# A Nanobody Against a DUF2867 Protein, Side Chain by Side Chain

A leucine at the end of a short helix, with a loop just beyond it and strands alongside, marks this site on the target, a DUF2867 domain-containing protein from Actinomycetes. The binder is a 120-residue nanobody. All structures and outcomes here are computed, with each verdict resting on a modelled interface rather than an experiment.

Target sequence: MTDPVARPRVADRVRHIPVPPAAHALSTLPRIDYENAVLAEPDPAPDRTALRWARAVLEDADAETRQALTQGWTSLGLALAPAGSDGHVLGWRVRGSTPDAVLLAADATRGLRGELLFQRAQGTLLLACFIRLDDDAARALWAQVESHHPQVMHRLLEQAVSRAT

Starting nanobody: QVKLQQSGGGLVQPGGSLRLSCAASESISGPYQMGWYRQAPGNQRELVATISSSGFLMYADSVKGRFTISRDNAKNTVYLQMNNLEPGDTAVYYCNLRVVVSRSGRKDYWGQGTQVTVSS

Co-folded model of the target and the binder:
């Protein structure tokens, strides 16, 4: 049995990046007030569509994580569908889907709109978040979570990659 | 300054079909999204269908399965085929081109709009 080149650990294969221009172009928001992206390089990379990855990241998270995400999103005023709704991923509406990309959206009840983008390419998985803030109340709500948001995204993606490899 | 030339639209009976087109005055070399939004009186402008420079398609749930967006790169033109039209599709349809111009900046170009009326 031959041993291939040693793989990086999961933590080394998930990193923050600037949102790539091609991913940024997919947002339907008329203005983006906050954006963040995390890139994973799973090894081996399962043969999954972007939609399957979105479900693996959000719906296959443990119950405590799913509850915390849903409570946080609802507190920000994002309108989520009930869990398990057709055409949704953990309450986020599927705006568009191809094998390589899925855009999830949640409408505002309180002036904060959000999108989540999952995109696969050449053995990588990108998770990007786009936020629009329509008024001072939405900005104040977002300010409470903004500093920790990148780490939440990183941990979500890291855990999903760990489950898949 | 990119200009968008819209064509198509008009009055049609329920169950009918229309095809809209939108031609950009020049090719776009960077990432972009192009397609259609619509606005009925008293409502906000809503996404109908878009296609990205990489071929990523998005449709509003209300039109999925009935509308098809496509692109002819040689003509810098997108088309919206609207089949099985319903009275709820009555609106002014606006072509949109959204171009990435910086890391986090985007510029929108809009057509003048064309009326689509679905009425028996």
């Amino acid at each position: 049995m031959t041993d291939p080149v040693a793989r990086p650990r999961v933590a080394d294969r998930v990193r923050h990046i600037p949102v790539p221009p091609a991913a940024h172009a997919l947002s339907t928001l008329p203005r983006i007030d906050y954006e963040n992206a995390v890139l994973a390089e799973p090894d081996p990379a399962p043969d999954r569509t972007a939609l399957r990855w979105a479900r693996a990241v959000l719906e296959d998270a443990d119950a405590e994580t799913r509850q915390a995400l849903t409570q946080g999103w609802t507190s920000l005023g994002l309108a989520l569908a009930p869990a398990g709704s057709d055409g949704h991923v953990l309450g986020w509406r599927v705006r568009g889907s191809t094998p390589d990309a899925v855009l999830l959206a949640a409408d505002a009840t309180r002036g904060l709109r959000g999108e989540l983008l999952f995109q696969r390419a050449q053995g990588t998985l990108l998770l990007a978040c786009f936020i629009r803030l329509d008024d001072d109340a939405a900005r104040a709500l977002w300010a409470q979570v903004e500093s920790h948001h990148p780490q939440v995204m990183h941990r979500l993606l890291e855990q999903a990659v760990s489950r898949a490899t | 300054q990119v200009k968008l030339q819209q064509s198509g639209g008009g009055l049609v009976q329920p169950g009918g079909s229309l095809r809209l087109s939108c031609a950009a005055s020049e090719s776009i070399s960077g990432p972009y999204q192009m397609g259609w939004y619509r606005q009925a009186p008293g409502n906000q402008r809503e996404l109908v269908a878009t296609i990205s420079s990489s071929g990523f398609l998005m449709y509003a749930d209300s039109v999925k399965g009935r509308f098809t967006i496509s692109r002819d790169n040689a003509k810098n033109t997108v088309y919206l085929q609207m089949n099985n039209l319903e009275p709820g599709d009555t609106a002014v349809y606006y072509c949109n081109l959204r171009v990435v111009v910086s890391r986090s900046g985007r510029k929108d170009y809009w057509g003048q709009g064309t009326q689509v009326t679905v009425s028996s």

Numbering is sequential along each chain and follows no antibody scheme. CDR1, CDR2 and CDR3 are the nanobody's binding loops. Every substitution is in the binder, and each mutant is compared with its parent sequence, the best design up to that point.

## The target's helix and neighbouring strands

In CDR2, binder Phe56 lies against target Leu26 and a strand surface made of Gly96, Ser97, Thr98, Ala101, Val102 and Leu103. Does F56T disrupt association with the target?

Result: Yes, predicted association is severely disrupted, and no reliable bound arrangement emerges. Threonine is probably too small and polar to replace a ring that spans helix and strands.

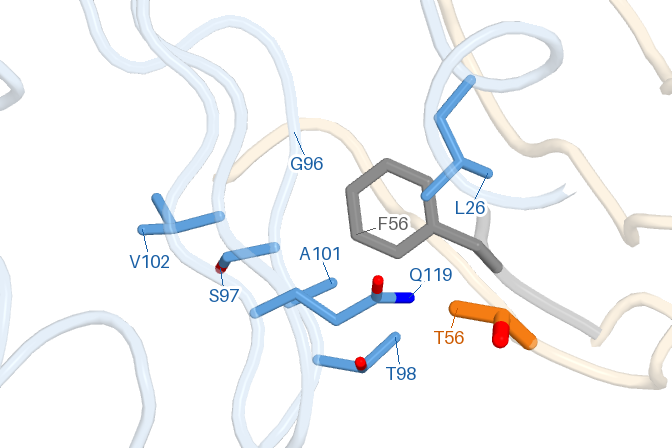
F56T near target Leu26, Gly96 and Ala101, with the old side chain gray, the new one orange and target residues blue. In every panel, a dashed line is a polar contact in that particular model; a bond that most other predictions lack is treated as absent in the text.

Binder Gln33, in CDR1, hydrogen-bonds to the backbone of target Ala25 and Leu26, while CDR3's Arg103 grazes target Pro18 and His24. What's the verdict on Q33R/R103I?

Result: Unfavourable, with far weaker predicted binding. The nanobody cannot be placed with confidence. A bulky positive charge may fit poorly against the helix end, although the two substitutions are not separated here.

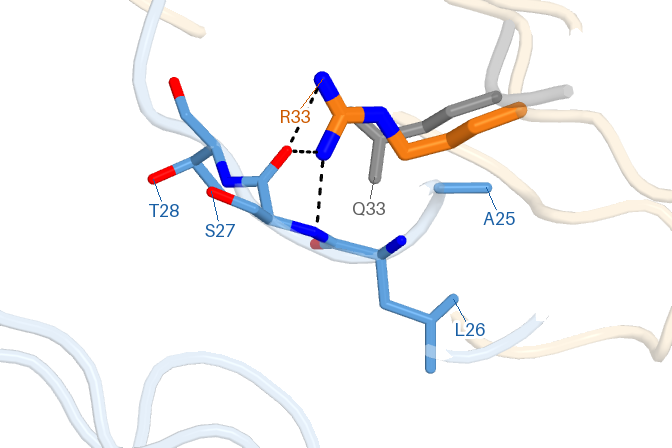
Q33R beside target Ala25, Leu26, Ser27 and Thr28.

CDR1's Tyr32 brushes target Ala25, and the backbone of CDR3's Ser104 hydrogen-bonds to target His24. Is Y32G/S104T neutral as far as binding goes?

Result: No, it is predicted to be detrimental. Binder Gly32 still brushes target Ala25, but binder Thr104 loses the hydrogen bond and only skims target His24 and Glu35. Binder Leu47 leaves target Thr28, and binder Arg98 loses its bond to the backbone of target Leu29. Glycine's flexibility or threonine's branching may shift the loops.

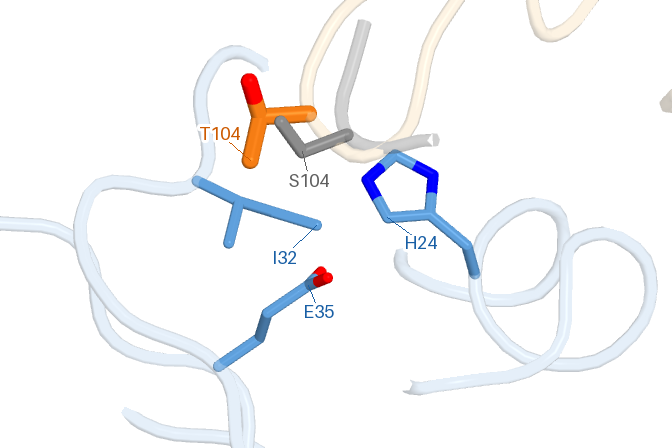
S104T with target His24, Ile32 and Glu35.

Binder Ser52, in CDR2, makes only glancing contact with target Leu26, much as binder Arg103 does with target Pro18 and His24. In what direction, if any, would S52R/R103Y move binding?

Result: Sharply downward in the prediction, with no dependable complex to inspect. One possibility is that the small serine occupies a space too tight for arginine.

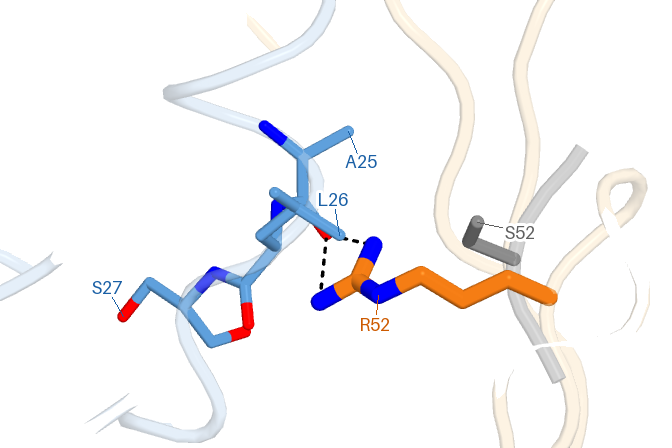
S52R next to target Ala25, Leu26 and Ser27.

CDR1's Pro31 rests on target Pro21 and Ala22, at the start of the helix. How does P31N compare with the parent sequence in affinity?

Result: It outperforms the parent in predicted affinity and is carried forward. Binder Asn31 keeps the same partners, and binder Gln33 gains a hydrogen bond to the backbone of target Ser27. Binder Leu47 and Met58 lose contact with target Thr28 and Leu103, respectively. Removing proline's backbone restraint may let CDR1 settle more comfortably.

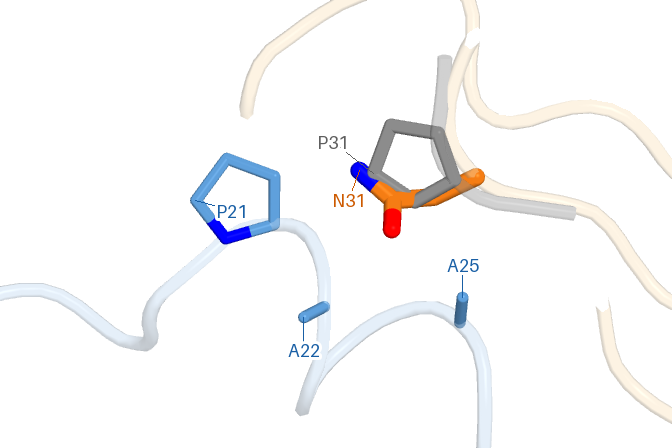
P31N alongside target Pro21, Ala22 and Ala25.

## Around target Ala25 and Leu26

Binder Ser52 sits at the edge of target Leu26, and CDR3's Val100 presses on target Ala25. Does S52I/V100F disrupt association?

Result: Yes, modelled association suffers greatly, and the binding geometry becomes uncertain. Both substitutions add bulk beside the helix, so crowding is plausible at either position.

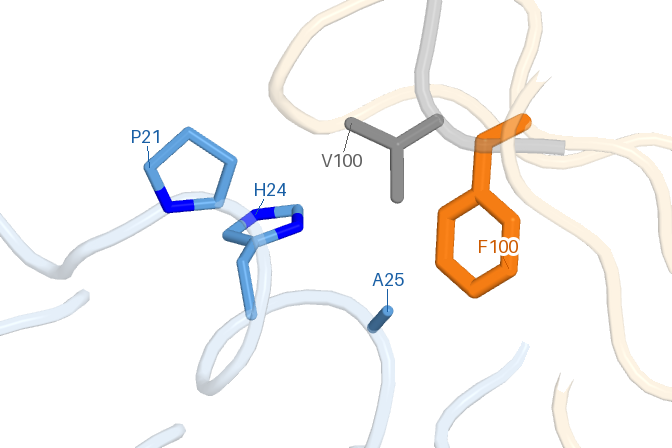
V100F near target Pro21, His24 and Ala25.

Binder Asn31 lies on target Pro21 and Ala22, while binder Arg103 lightly meets target Pro18, Val19, His24 and Glu35. What's the verdict on N31P/R103I?

Result: Unfavourable, with weaker binding expected. The restored proline keeps the helix contacts, but the isoleucine finds no lasting partner. Binder Gln33 loses its bond to target Ser27, and framework Asp61 parts from target Arg93. Undoing the helpful P31N could explain the decline without any harm from isoleucine.

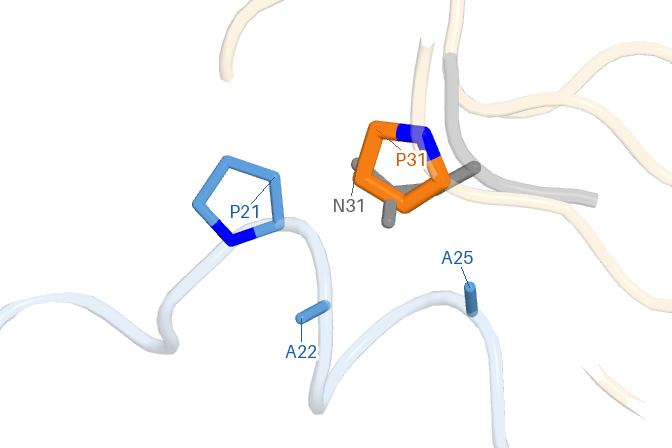
N31P beside target Pro21, Ala22 and Ala25.

Binder Gln33 leans on target Ala25 and bonds to the backbone there and at Leu26 and Ser27. Binder Arg103 retains its faint contacts. Is Q33P/R103Y a neutral change?

Result: No, it is computed to be detrimental. Binder Pro33 touches target Ala25 but cannot donate hydrogen bonds. Binder Asn31 leaves the helix, and binder Phe56 loses target Leu103. These losses seem to outweigh the gains: binder Tyr103 lies along target Pro18 through Pro21, binder Tyr37 engages target Thr28 and Pro30, and binder Glu46 forms a salt bridge with target Arg113.

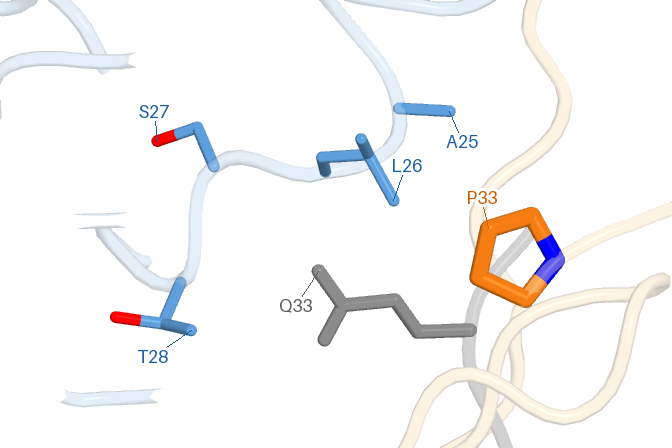
Q33P with target Ala25 through Thr28.

Within CDR2, Ser52 just reaches target Leu26, and Leu57 just reaches target Gly96. In what direction, if any, would S52I/L57P move binding?

Result: Steeply downward, by prediction, leaving no trustworthy picture of the contacts. Isoleucine may crowd the helix, or proline may distort the backbone next to binder Phe56.

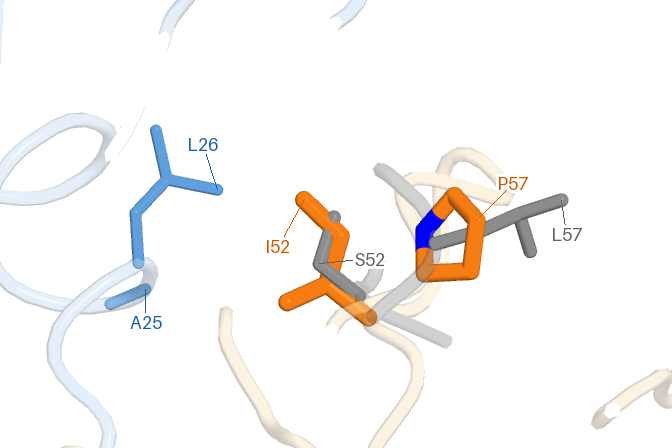
S52I/L57P with target Ala25 and Leu26.

Binder Gln33 still bonds to the target backbone from Ala25 to Ser27, and CDR3's Gly105 grazes target His24. How does Q33M/G105R compare with the parent sequence?

Result: Its predicted affinity is higher, and it becomes the parent. Binder Met33 trades the hydrogen bonds for packing against target Leu26, while binder Arg105 has no stable target contact. Binder Leu47 and Met58 regain target Thr28 and Leu103, though binder Asp61 loses target Arg93. A flexible nonpolar chain against leucine is a plausible source of the gain, but G105R may contribute.

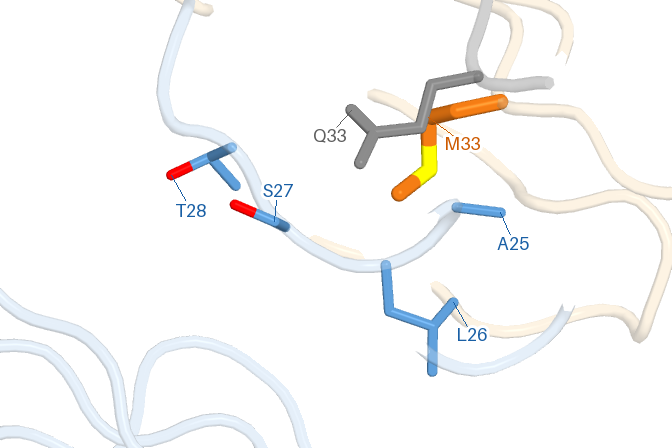
Q33M near target Ala25, Leu26, Ser27 and Thr28.

## The rim and the strand surface

Binder Arg103 now rests against target Pro18, in the loop before the helix. Does R103Y disrupt association?

Result: No, predicted association is essentially unaffected, and the parent keeps arginine. Tyrosine also rests on target Pro18, suggesting that a ring serves about as well as arginine's long stem. Although the parent differs, this points toward S52R and Q33P as the trouble in the earlier mutants containing R103Y.

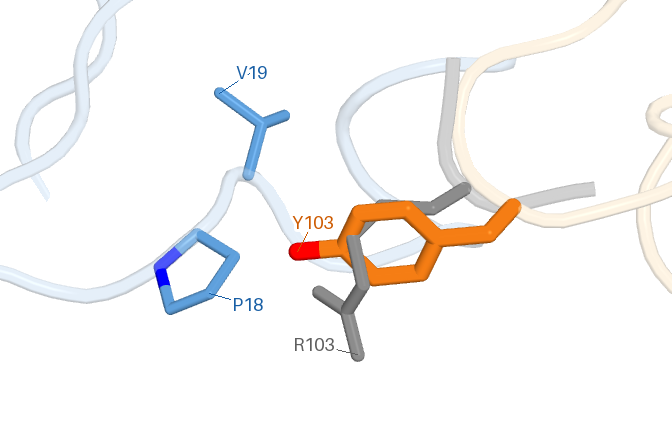
R103Y beside target Pro18 and Val19.

Binder Phe56 covers target Leu26, Gly96 through Thr98, Ala101 and Leu103, while binder Leu57 skims target Gly96. What's the verdict on F56N/L57T?

Result: Strongly unfavourable for modelled binding, with no convincing placement of the nanobody. As with F56T, a small polar residue probably cannot cover this broad patch, though L57T may share the blame.

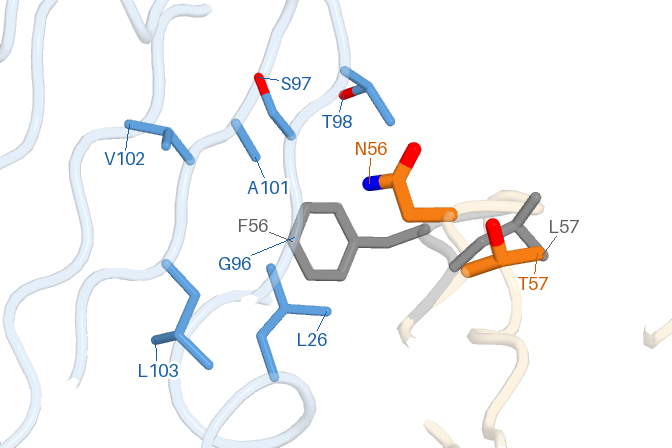
F56N/L57T laid onto the parent's pose, with target Leu26, Gly96, Ala101 and Leu103.

CDR2's Met58 contacts target Thr28, Arg95 and Leu103, whereas CDR3's Lys107 has no consistent target partner. Is M58V/K107E neutral for binding?

Result: No, it is predicted to be beneficial, and both substitutions are kept. Binder Val58 holds target Thr28 and Arg95 but gives up Leu103, and binder Asp61 returns to target Arg93. Binder Glu107 also lacks a steady partner. Compact valine may fit better, or reduced positive charge may suit a site bearing arginines; the contacts do not settle which.

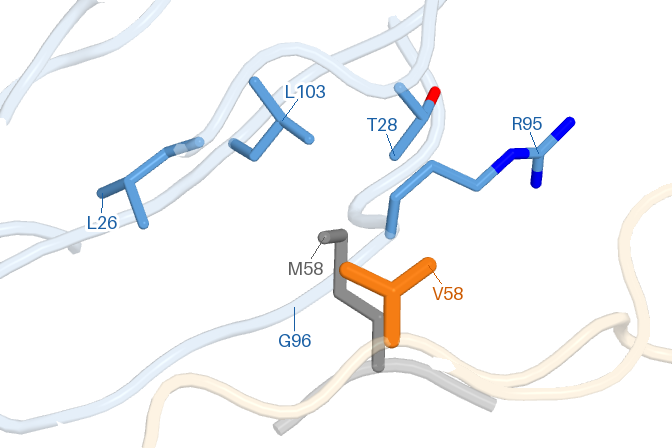
M58V among target Thr28, Arg95 and Leu103.

## Where CDR1 and CDR2 meet the target

Binder Met33 and Phe56 both touch target Leu26, with the ring extending over the strands. In what direction, if any, would M33K/F56Y move binding?

Result: Far downward in the prediction. Binder Lys33 shifts to target Ser27, while binder Tyr56 keeps most of the ring's contacts and bonds to the backbone of target Gly96 and Leu103. Binder Tyr37 and Arg98 gain contacts on the loop after the helix, but binder Arg106 loses target Ser27, Leu29 and Ile32. Burying more polar groups and displacing that arginine may cost more than the new bonds repay.

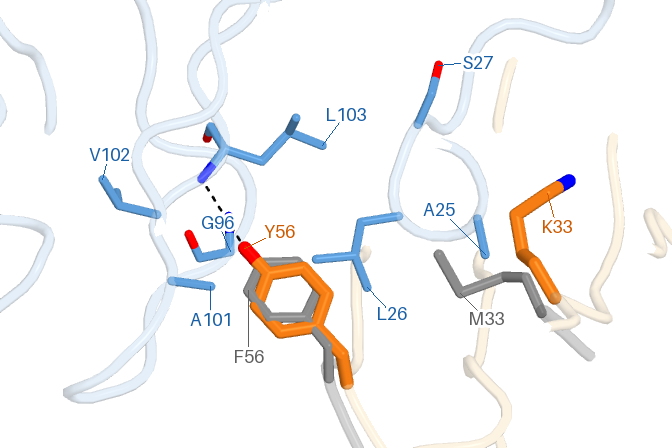
M33K/F56Y with target Leu26, Ser27, Gly96 and Leu103.

Binder Tyr32 and Ser52 make marginal contact with target Ala25 and Leu26, respectively. How does Y32P/S52F compare with the parent sequence?

Result: It falls far short in computed affinity. Binder Pro32 has no lasting contact, while binder Phe52 presses on target Ala25 and Leu26. Binder Lys64 bonds to target Val94, and binder Arg103 to target His24 and Glu35. However, binder Asn31 loses target Pro21 and Ala22, and binder Val100 also leaves that proline. Either substitution might unseat the nanobody from the start of the helix.

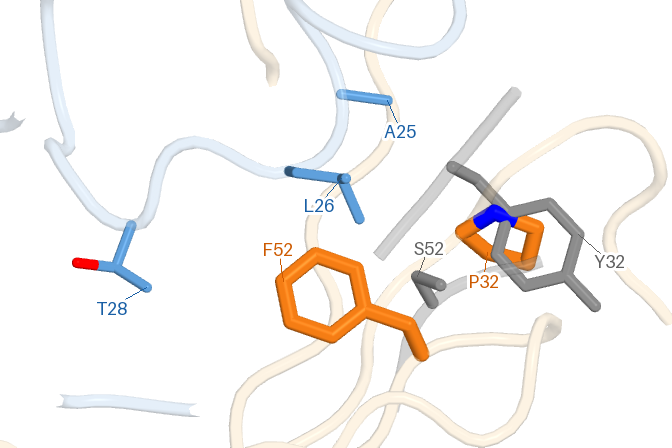
Y32P/S52F near target Ala25, Leu26 and Thr28.

In CDR2, Ser54 brushes target Leu26, and Val58 sits against target Thr28 and Arg95. Does S54D/V58T disrupt association?

Result: Yes, predicted association is greatly weakened. Binder Asp54 makes no persistent contact, and binder Thr58 keeps valine's partners, so the contacts explain little. A charge near target Leu26, or a hydroxyl replacing a packed methyl group, could be costly.

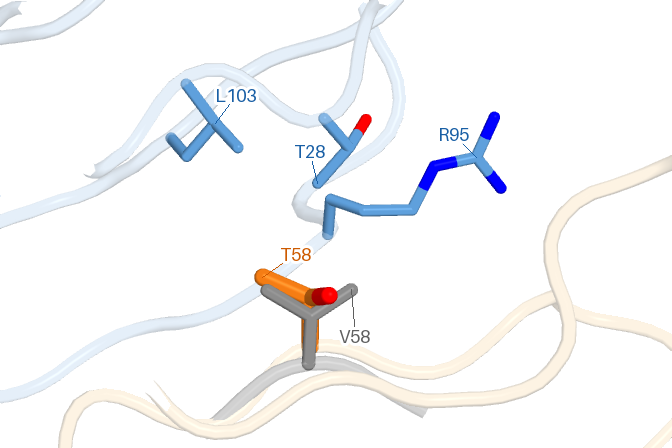
V58T beside target Thr28, Arg95 and Leu103.

## The whole interface

The best design carries P31N/Q33M/M58V/G105R/K107E. It is predicted to bind far better than the starting nanobody, and its interface is modelled with confidence.

Final sequence: QVKLQQSGGGLVQPGGSLRLSCAASESISGNYMMGWYRQAPGNQRELVATISSSGFLVYADSVKGRFTISRDNAKNTVYLQMNNLEPGDTAVYYCNLRVVVSRSRREDYWGQGTQVTVSS

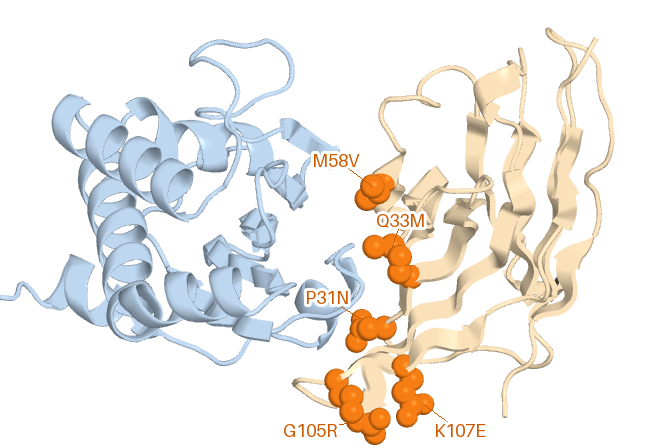
The final complex, with the target pale blue, the binder pale orange and side chains that differ from the start as orange spheres.

What does this target want from a binder? The predictions favour nonpolar cover for target Leu26, supplied by binder Met33 and by binder Phe56, whose ring also spans the strands. Along the helix, they prefer asparagine to proline at binder position 31, with binder Val100 resting on target Pro21 and Ala25.

Around that core, the favoured design sets nonpolar binder Leu47 and Val58 against target Thr28. Binder Arg98 and Arg106 donate hydrogen bonds to the target's loop backbone, and binder Asp61 forms a salt bridge with target Arg93. Binder position 103 accepts arginine or tyrosine.

The predictions argue against more polar replacements for binder Phe56, larger residues at binder position 52, and a positive charge or proline at binder position 33. Mutants that replace binder Tyr32 or Leu57 also fare poorly, as does S54D/V58T. Most of these warnings come from paired substitutions, so individual blame remains uncertain. Overall, the predictions favour keeping the helix, loop and strands engaged together over adding contacts at the expense of that fit.